# Side-chain swaps in a minibinder for a SnoaL-like protein

The target, a bacterial SnoaL-like domain-containing protein: MATNDFHAASRCLTEDFRLQWPQSDEMIEGRENFAAVNTAYPANGLWTFDLRRIVGEGDQIVTEVGVSDGVERATALTFHTVRGDLIALQREFWPDPFEAPIWRAKWVRRPGP

The starting 70-residue minibinder: QNFFMGAFFQILLAVGKAVENGEEEDVPFKYRTRKEEVEGLSDEEAYRRSALGRFLRIVRRMYEKVLGLN

A model of the two together, with the target as the first chain:
Amino acid sequence: MATNDFHAASRCLTEDFRLQWPQSDEMIEGRENFAAVNTAYPANGLWTFDLRRIVGEGDQIVTEVGVSDGVERATALTFHTVRGDLIALQREFWPDPFEAPIWRAKWVRRPGP
Amino acid sequence: QNFFMGAFFQILLAVGKAVENGEEEDVPFKYRTRKEEVEGLSDEEAYRRSALGRFLRIVRRMYEKVLGLN
């Protein structure tokens, strides 16, 4: 009996919660919009998530998470700000991979996957 | 493929799942707490009050509210 009660989950956020996506110039404001966006976006059960790194200082935490469906891969880098026992702010980036340029090939290694 | 469509909450759930399963111990992490916040505290107490400790408890709680009931 799994629940997708994003409204209950939103209580783990501050009332003035914000999520910023600088790459698309978007921002989600507030618990209600957080719950609505996530309710409209069904989870993809075929995706796997790989928590690669957590670093933090003061009230800020940064997570690096890999996402894959077995063929395509992506990385999310998210800066979280904690206030008390709640998340107050998230600033999130999704860097795109790009082809290694030829001009510096003699000075780098290609480690592979 | 749109791996990053609104999946920001799934990022939190993935972290929460890892914490629920004890998997965060296998993840490279670092944190630095402000000196004023930890003076006179044990290491365990300092961690519990740190942003990292609080963050991990928050995301575990979020995971429990959304996907923890199977």

The site was broad and largely hydrophobic. The binder's first helix lay among target Trp21, Phe34, Phe49 and Trp94, its strand paired with the target backbone from Ile54 to Gly58, and its third helix ran from target Ile61 past Ile87 to Ala8 and Ala9.

All structures and binding effects here were computed, and however plausible, none was measured. Each candidate carried swaps in the binder and was compared with the parent sequence, the best design up to that point.

## Leucine 56 to phenylalanine, lysine 65 to isoleucine

In the third helix, Leu56 grazed target Ile54, while Lys65 met target Ala8, Ala9 and Cys12 and made a backbone hydrogen bond to Thr3. Predicted binding improved, and both swaps were kept. Phe56 rested against Ile54, and Ile65 covered the alanines, a nonpolar patch that plausibly prefers an uncharged partner.

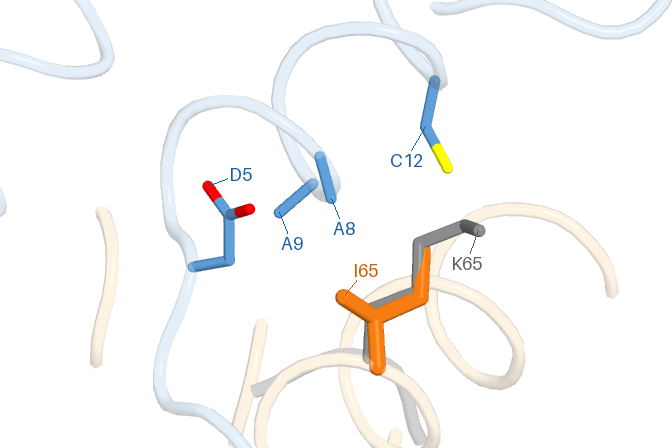
Lysine 65 to isoleucine, with the old side chain gray, the new one orange, and target Asp5, Ala8, Ala9 and Cys12 blue. Here and below, any dashes link polar atoms that lie close in one sampled model; only those that persist from model to model count as bonds in the text.

## Phenylalanine 56 to leucine

This reversal removed the ring lying on target Ile54. It was predicted to be neutral, so Phe56 stayed. Leucine hardly reached Ile54, suggesting that Ile65 had supplied most of the earlier gain.

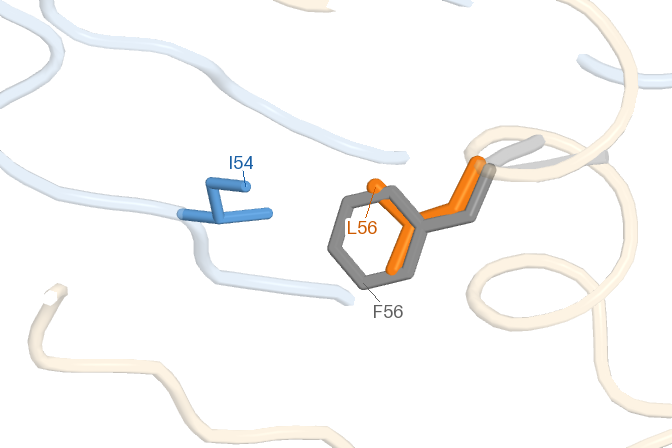
Phenylalanine 56 to leucine beside target Ile54.

## Glycine 6 to asparagine, leucine 69 to isoleucine

Gly6, in the first helix, skimmed target Tyr41, and Leu69, in the tail, had no lasting partner. Predicted binding was unchanged, and neither swap was kept. Asn6 leaned on Tyr41 to no evident benefit, while Ile69 remained free.

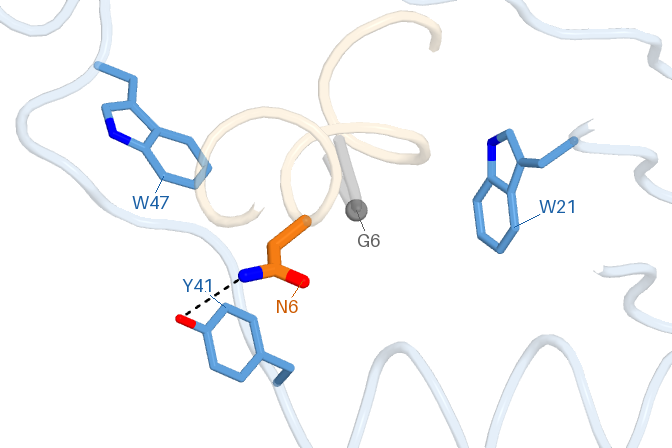
Glycine 6 to asparagine near target Trp21, Tyr41 and Trp47.

## Glycine 6 to asparagine alone

Here only the glycine bordering target Tyr41 changed. The modelled interface was no better or worse, and the parent sequence stood. Asn6 again met Tyr41, but binder Phe3 lost its backbone hydrogen bond to that residue, perhaps an even trade.

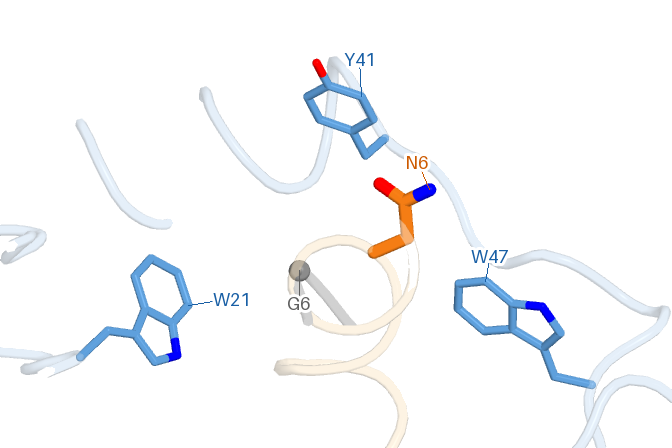
Glycine 6 to asparagine alone, with target Trp21, Tyr41 and Trp47.

## Glycine 6 to tyrosine, alanine 7 to valine, valine 15 to asparagine

Along the first helix, Gly6 brushed target Tyr41, Ala7 touched Tyr41 and Trp47, and Val15 met Leu51. The modelled interface deteriorated, and the swaps were dropped. Tyr6 reached Tyr41, Val7 shifted to target Trp94, and Asn15 set a polar amide against Leu51. That mismatch may have hurt, as may binder Phe4's lost contacts, but no swap was isolated.

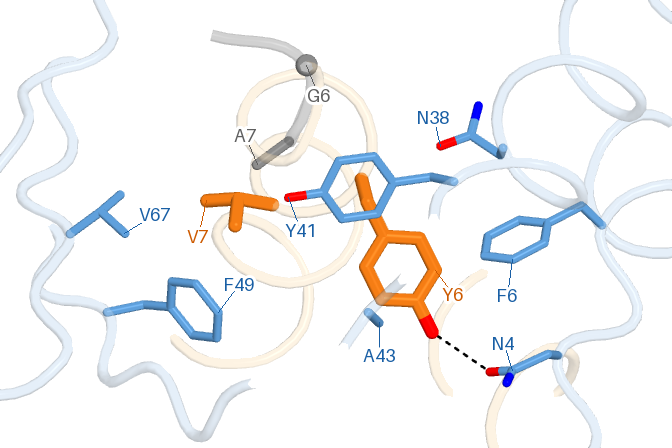
Alanine 7 to valine and glycine 6 to tyrosine near target Asn38, Tyr41, Phe49 and Val67.

## Leucine 69 to asparagine

The tail's Leu69 had no regular contact with the target. Replacing it was predicted to be neutral, and leucine stayed. Asn69 found no partner either, which probably explains why polar and nonpolar residues fared alike here.

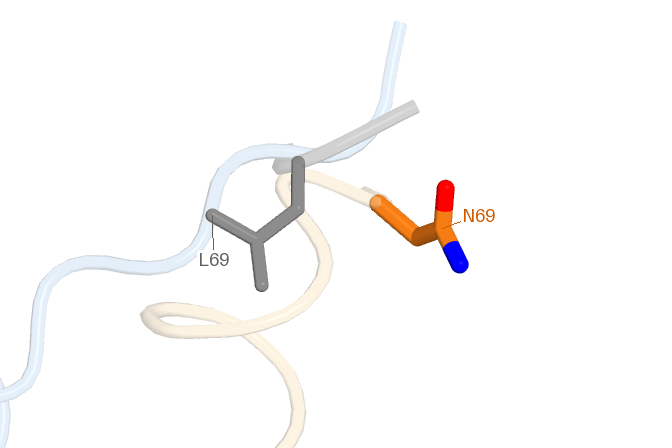
Leucine 69 to asparagine, with the old binder overlaid on the new pose.

## Proline 28 to aspartate

Just before the strand, Pro28 shared a backbone hydrogen bond with target Ile54. Predicted binding held level, so proline remained. Asp28 preserved the bond and added a salt bridge to target Arg53, whose benefit may have been offset by the cost of shedding water.

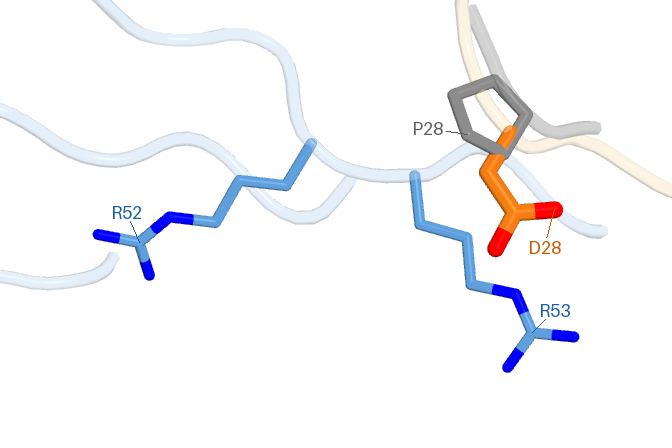
Proline 28 to aspartate beside target Arg52 and Arg53.

## Phenylalanine 55 to leucine

Phe55, on the third helix, nestled among target Ile61, Thr63, His80, Val82 and Ile87. The swap reduced predicted binding and was discarded. Leu55 no longer reached Thr63, suggesting that the smaller side chain underfilled this pocket.

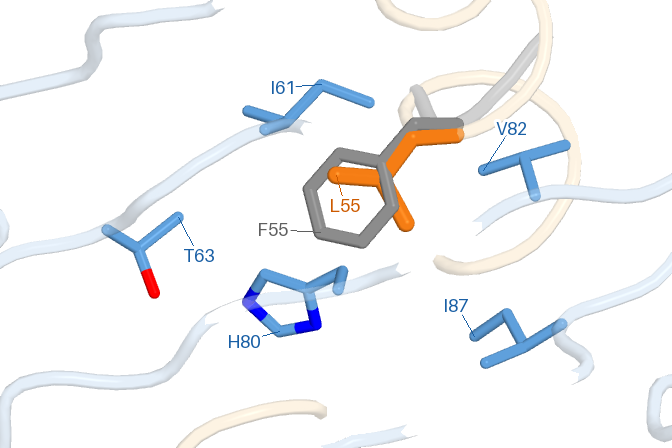
Phenylalanine 55 to leucine among target Ile61, Thr63, His80, Val82 and Ile87.

## Phenylalanine 9 to tyrosine, glutamine 10 to valine

In the first helix, Phe9 contacted target Phe6, Phe34 and Asn38, and Gln10 lay against target Phe49. The pair was predicted to be neutral and was not kept. Tyr9 traded Phe34 for Tyr41 and made a backbone hydrogen bond to Asn38, while Val10 added target Val67. Binder Ile11 lost Phe49, so gains and losses may have cancelled.

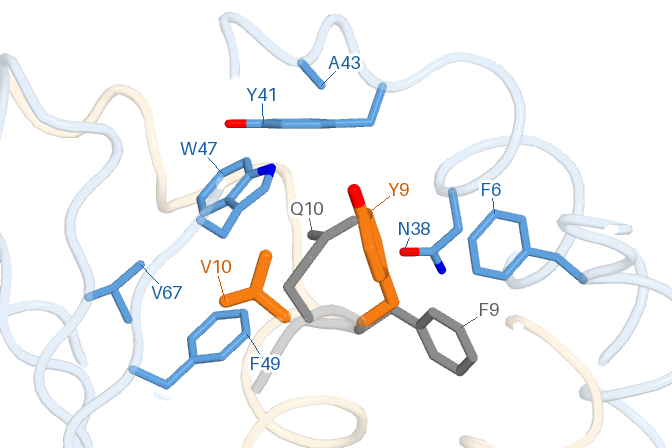
Phenylalanine 9 to tyrosine and glutamine 10 to valine near target Phe6, Asn38, Tyr41, Phe49 and Val67.

## Phenylalanine 29 to isoleucine

The strand's Phe29 sat against target Ile54. With isoleucine the modelled interface improved, giving a new parent sequence. Ile29 touched the same residue, so the contacts offer little explanation, though beta-branched side chains generally suit strands.

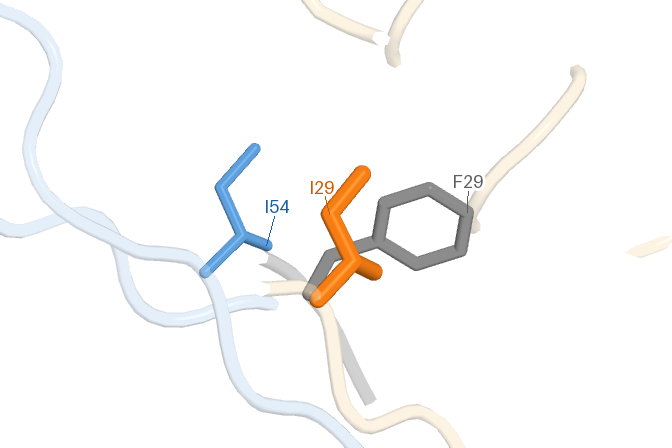
Phenylalanine 29 to isoleucine beside target Ile54.

## Glycine 6 to asparagine, with Ile29 in place

In this parent sequence, Gly6 lightly touched target Trp21, Tyr41 and Trp94. The swap was predicted to be beneficial and was carried forward. Asn6 only grazed Tyr41, although elsewhere binder Arg54 gained a salt bridge to target Asp85. Given its earlier neutral results, the benefit may depend on context, and the local contacts do not explain it.

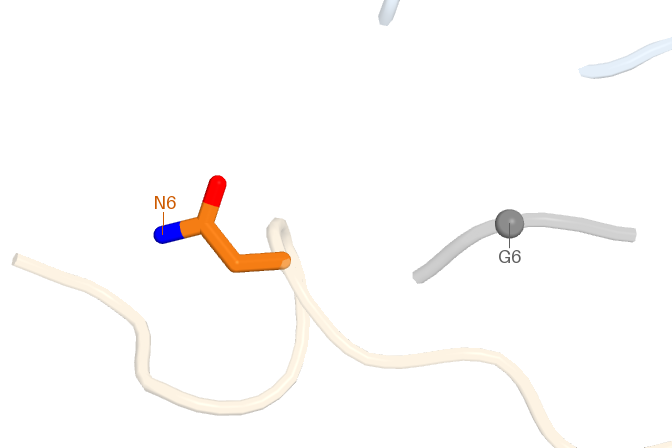
Glycine 6 to asparagine, with the old binder superimposed on the new pose.

## Arginine 61 to isoleucine, valine 66 to lysine

Late in the third helix, Arg61 touched target Cys12, while Val66 lay on target Phe6 and hydrogen-bonded through its backbone to Thr3 and Asn4. Predicted binding was reduced, and both swaps were dropped. Ile61 retained Cys12, but Lys66 lost those bonds and scarcely reached Phe6. A loosened helix end is a plausible cause, though neither swap was tested alone.

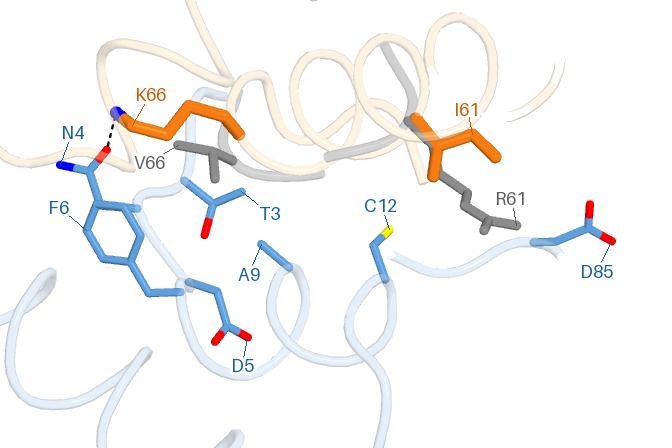
Valine 66 to lysine and arginine 61 to isoleucine near target Thr3, Asn4, Phe6 and Cys12.

## Glutamine 10 to isoleucine, tyrosine 31 to leucine

Gln10 now touched target Phe34. The strand's Tyr31 covered target Gly56, Glu57, Gly58 and Ile61, hydrogen-bonding to the Gly58 backbone. The modelled interface deteriorated sharply, and the parent sequence stood. Ile10 moved to target Trp47 and Phe49, while Leu31 kept only Gly56. Losing tyrosine's ring and hydroxyl seems the likelier cause, but Ile10 may have contributed.

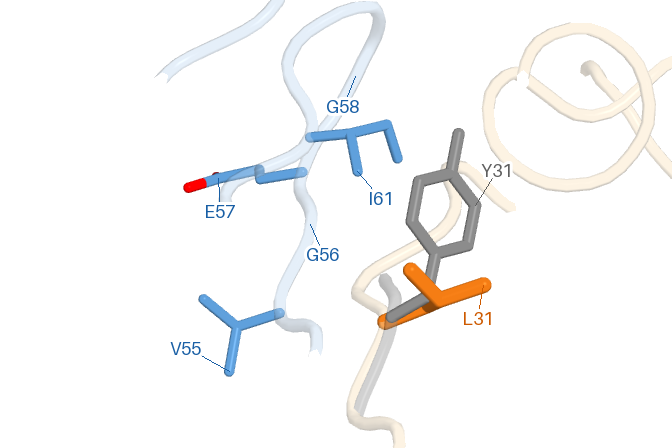
Tyrosine 31 to leucine beside target Gly56, Glu57, Gly58 and Ile61.

## Valine 15 to isoleucine, glutamate 24 to leucine, threonine 33 to proline

Val15 met target Leu51, whereas loop residues Glu24 and Thr33 had no stable partners. Together the swaps improved predicted binding, and all were kept. Ile15 spanned target Leu51 and Thr63, Leu24 brushed Leu51, and Pro33 skimmed target Gly58. Fuller packing or a stiffer loop could be responsible, but the credit cannot be divided.

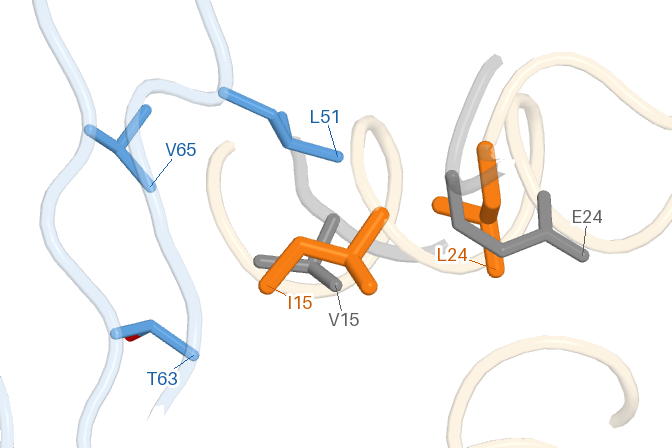
Valine 15 to isoleucine and glutamate 24 to leucine near target Leu51, Thr63 and Val65.

## Isoleucine 11 to leucine

Ile11, on the first helix, sat among target Phe49, Val65, Val67 and Trp94. This swap was predicted to be deleterious, so isoleucine stayed. Leu11 exchanged Val67 for Ala76, and binder Phe4 and Ala7 lost contacts, as though the different branching had nudged the helix.

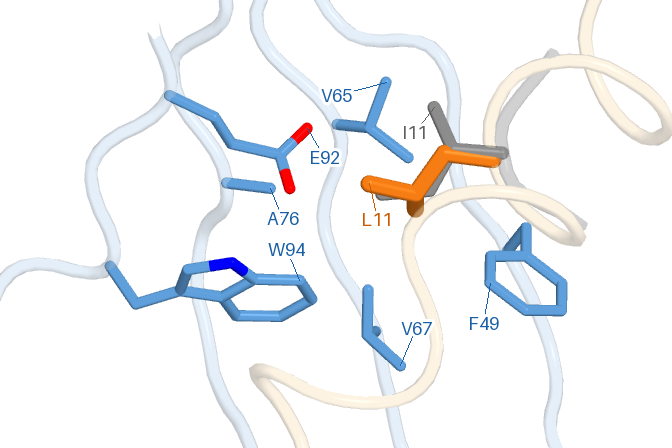
Isoleucine 11 to leucine among target Phe49, Val65, Val67, Ala76 and Trp94.

## Leucine 24 to phenylalanine

From its loop, Leu24 made glancing contact with target Leu51. Predicted binding was unchanged, and leucine remained. Phe24 engaged Leu51 just as faintly, suggesting a position too peripheral for extra bulk to matter.

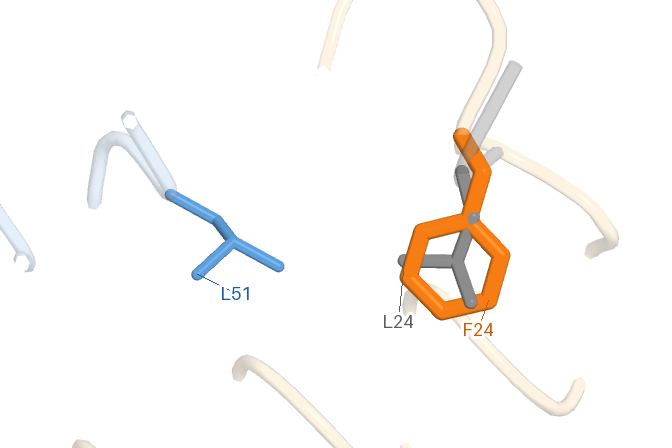
Leucine 24 to phenylalanine near target Leu51.

## Leucine 12 to asparagine, valine 27 to serine

The first helix's Leu12 loosely bordered target Phe34, His80, Ile87 and Gln90, and loop residue Val27 rested on target Leu51 and Arg53. Predicted binding fell, and neither swap was kept. Asn12 hydrogen-bonded to Gln90 and Ser27 to the Leu51 backbone, but these bonds apparently did not repay the loss of hydrophobic surface.

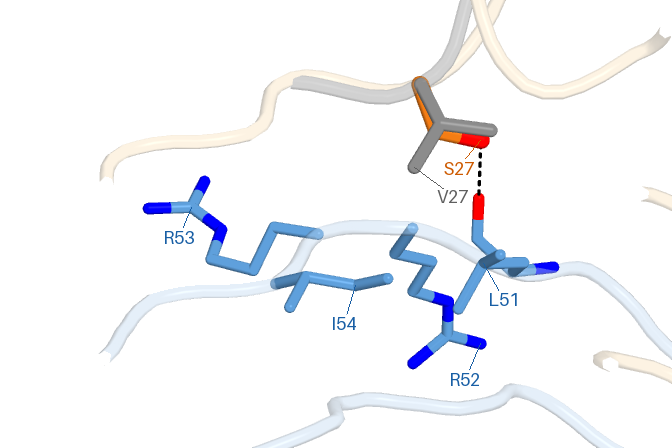
Valine 27 to serine beside target Leu51, Arg52, Arg53 and Ile54.

## The best design and what the target favors

The highest-ranked sequence: QNFFMNAFFQILLAIGKAVENGELEDVPIKYRPRKEEVEGLSDEEAYRRSALGRFFRIVRRMYEIVLGLN

It carried Asn6, Ile15, Leu24, Ile29, Pro33, Phe56 and Ile65, and its predicted binding was greatly improved over the start.

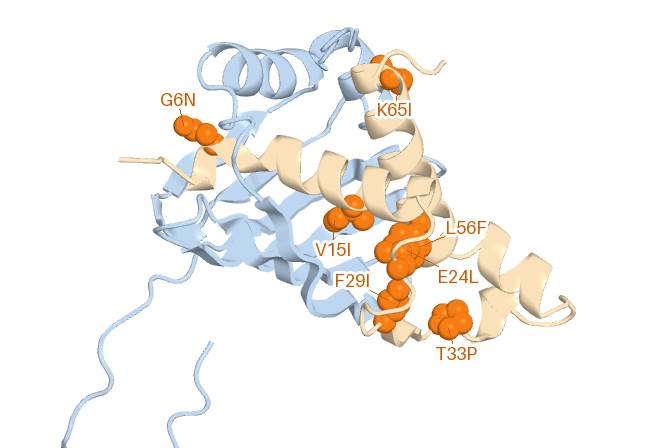
The final complex, with the target pale blue, the binder pale orange and the changed side chains as orange spheres.

The predictions favor a hydrophobic first helix. Binder Phe4 and Phe8 made broad contacts, though neither was varied. Position 9 accepted either aromatic tried, position 11 preferred isoleucine to leucine, and Ile15 belonged to a beneficial combination.

Along the binder's strand, they favor backbone pairing with the target, isoleucine at 29 and probably tyrosine at 31. On the third helix, they favor phenylalanine filling the pocket at 55 and, less certainly, nonpolar branched residues at 65 and 66.

The swaps to avoid, by these predictions, are leucine at 11 or 55, and probably at 31. Polar or charged residues at 12, 15, 27 and 66 are also suspect, although each was tested only in combination. Overall, well-fitted hydrophobic side chains appeared to matter more than added hydrogen bonds or salt bridges.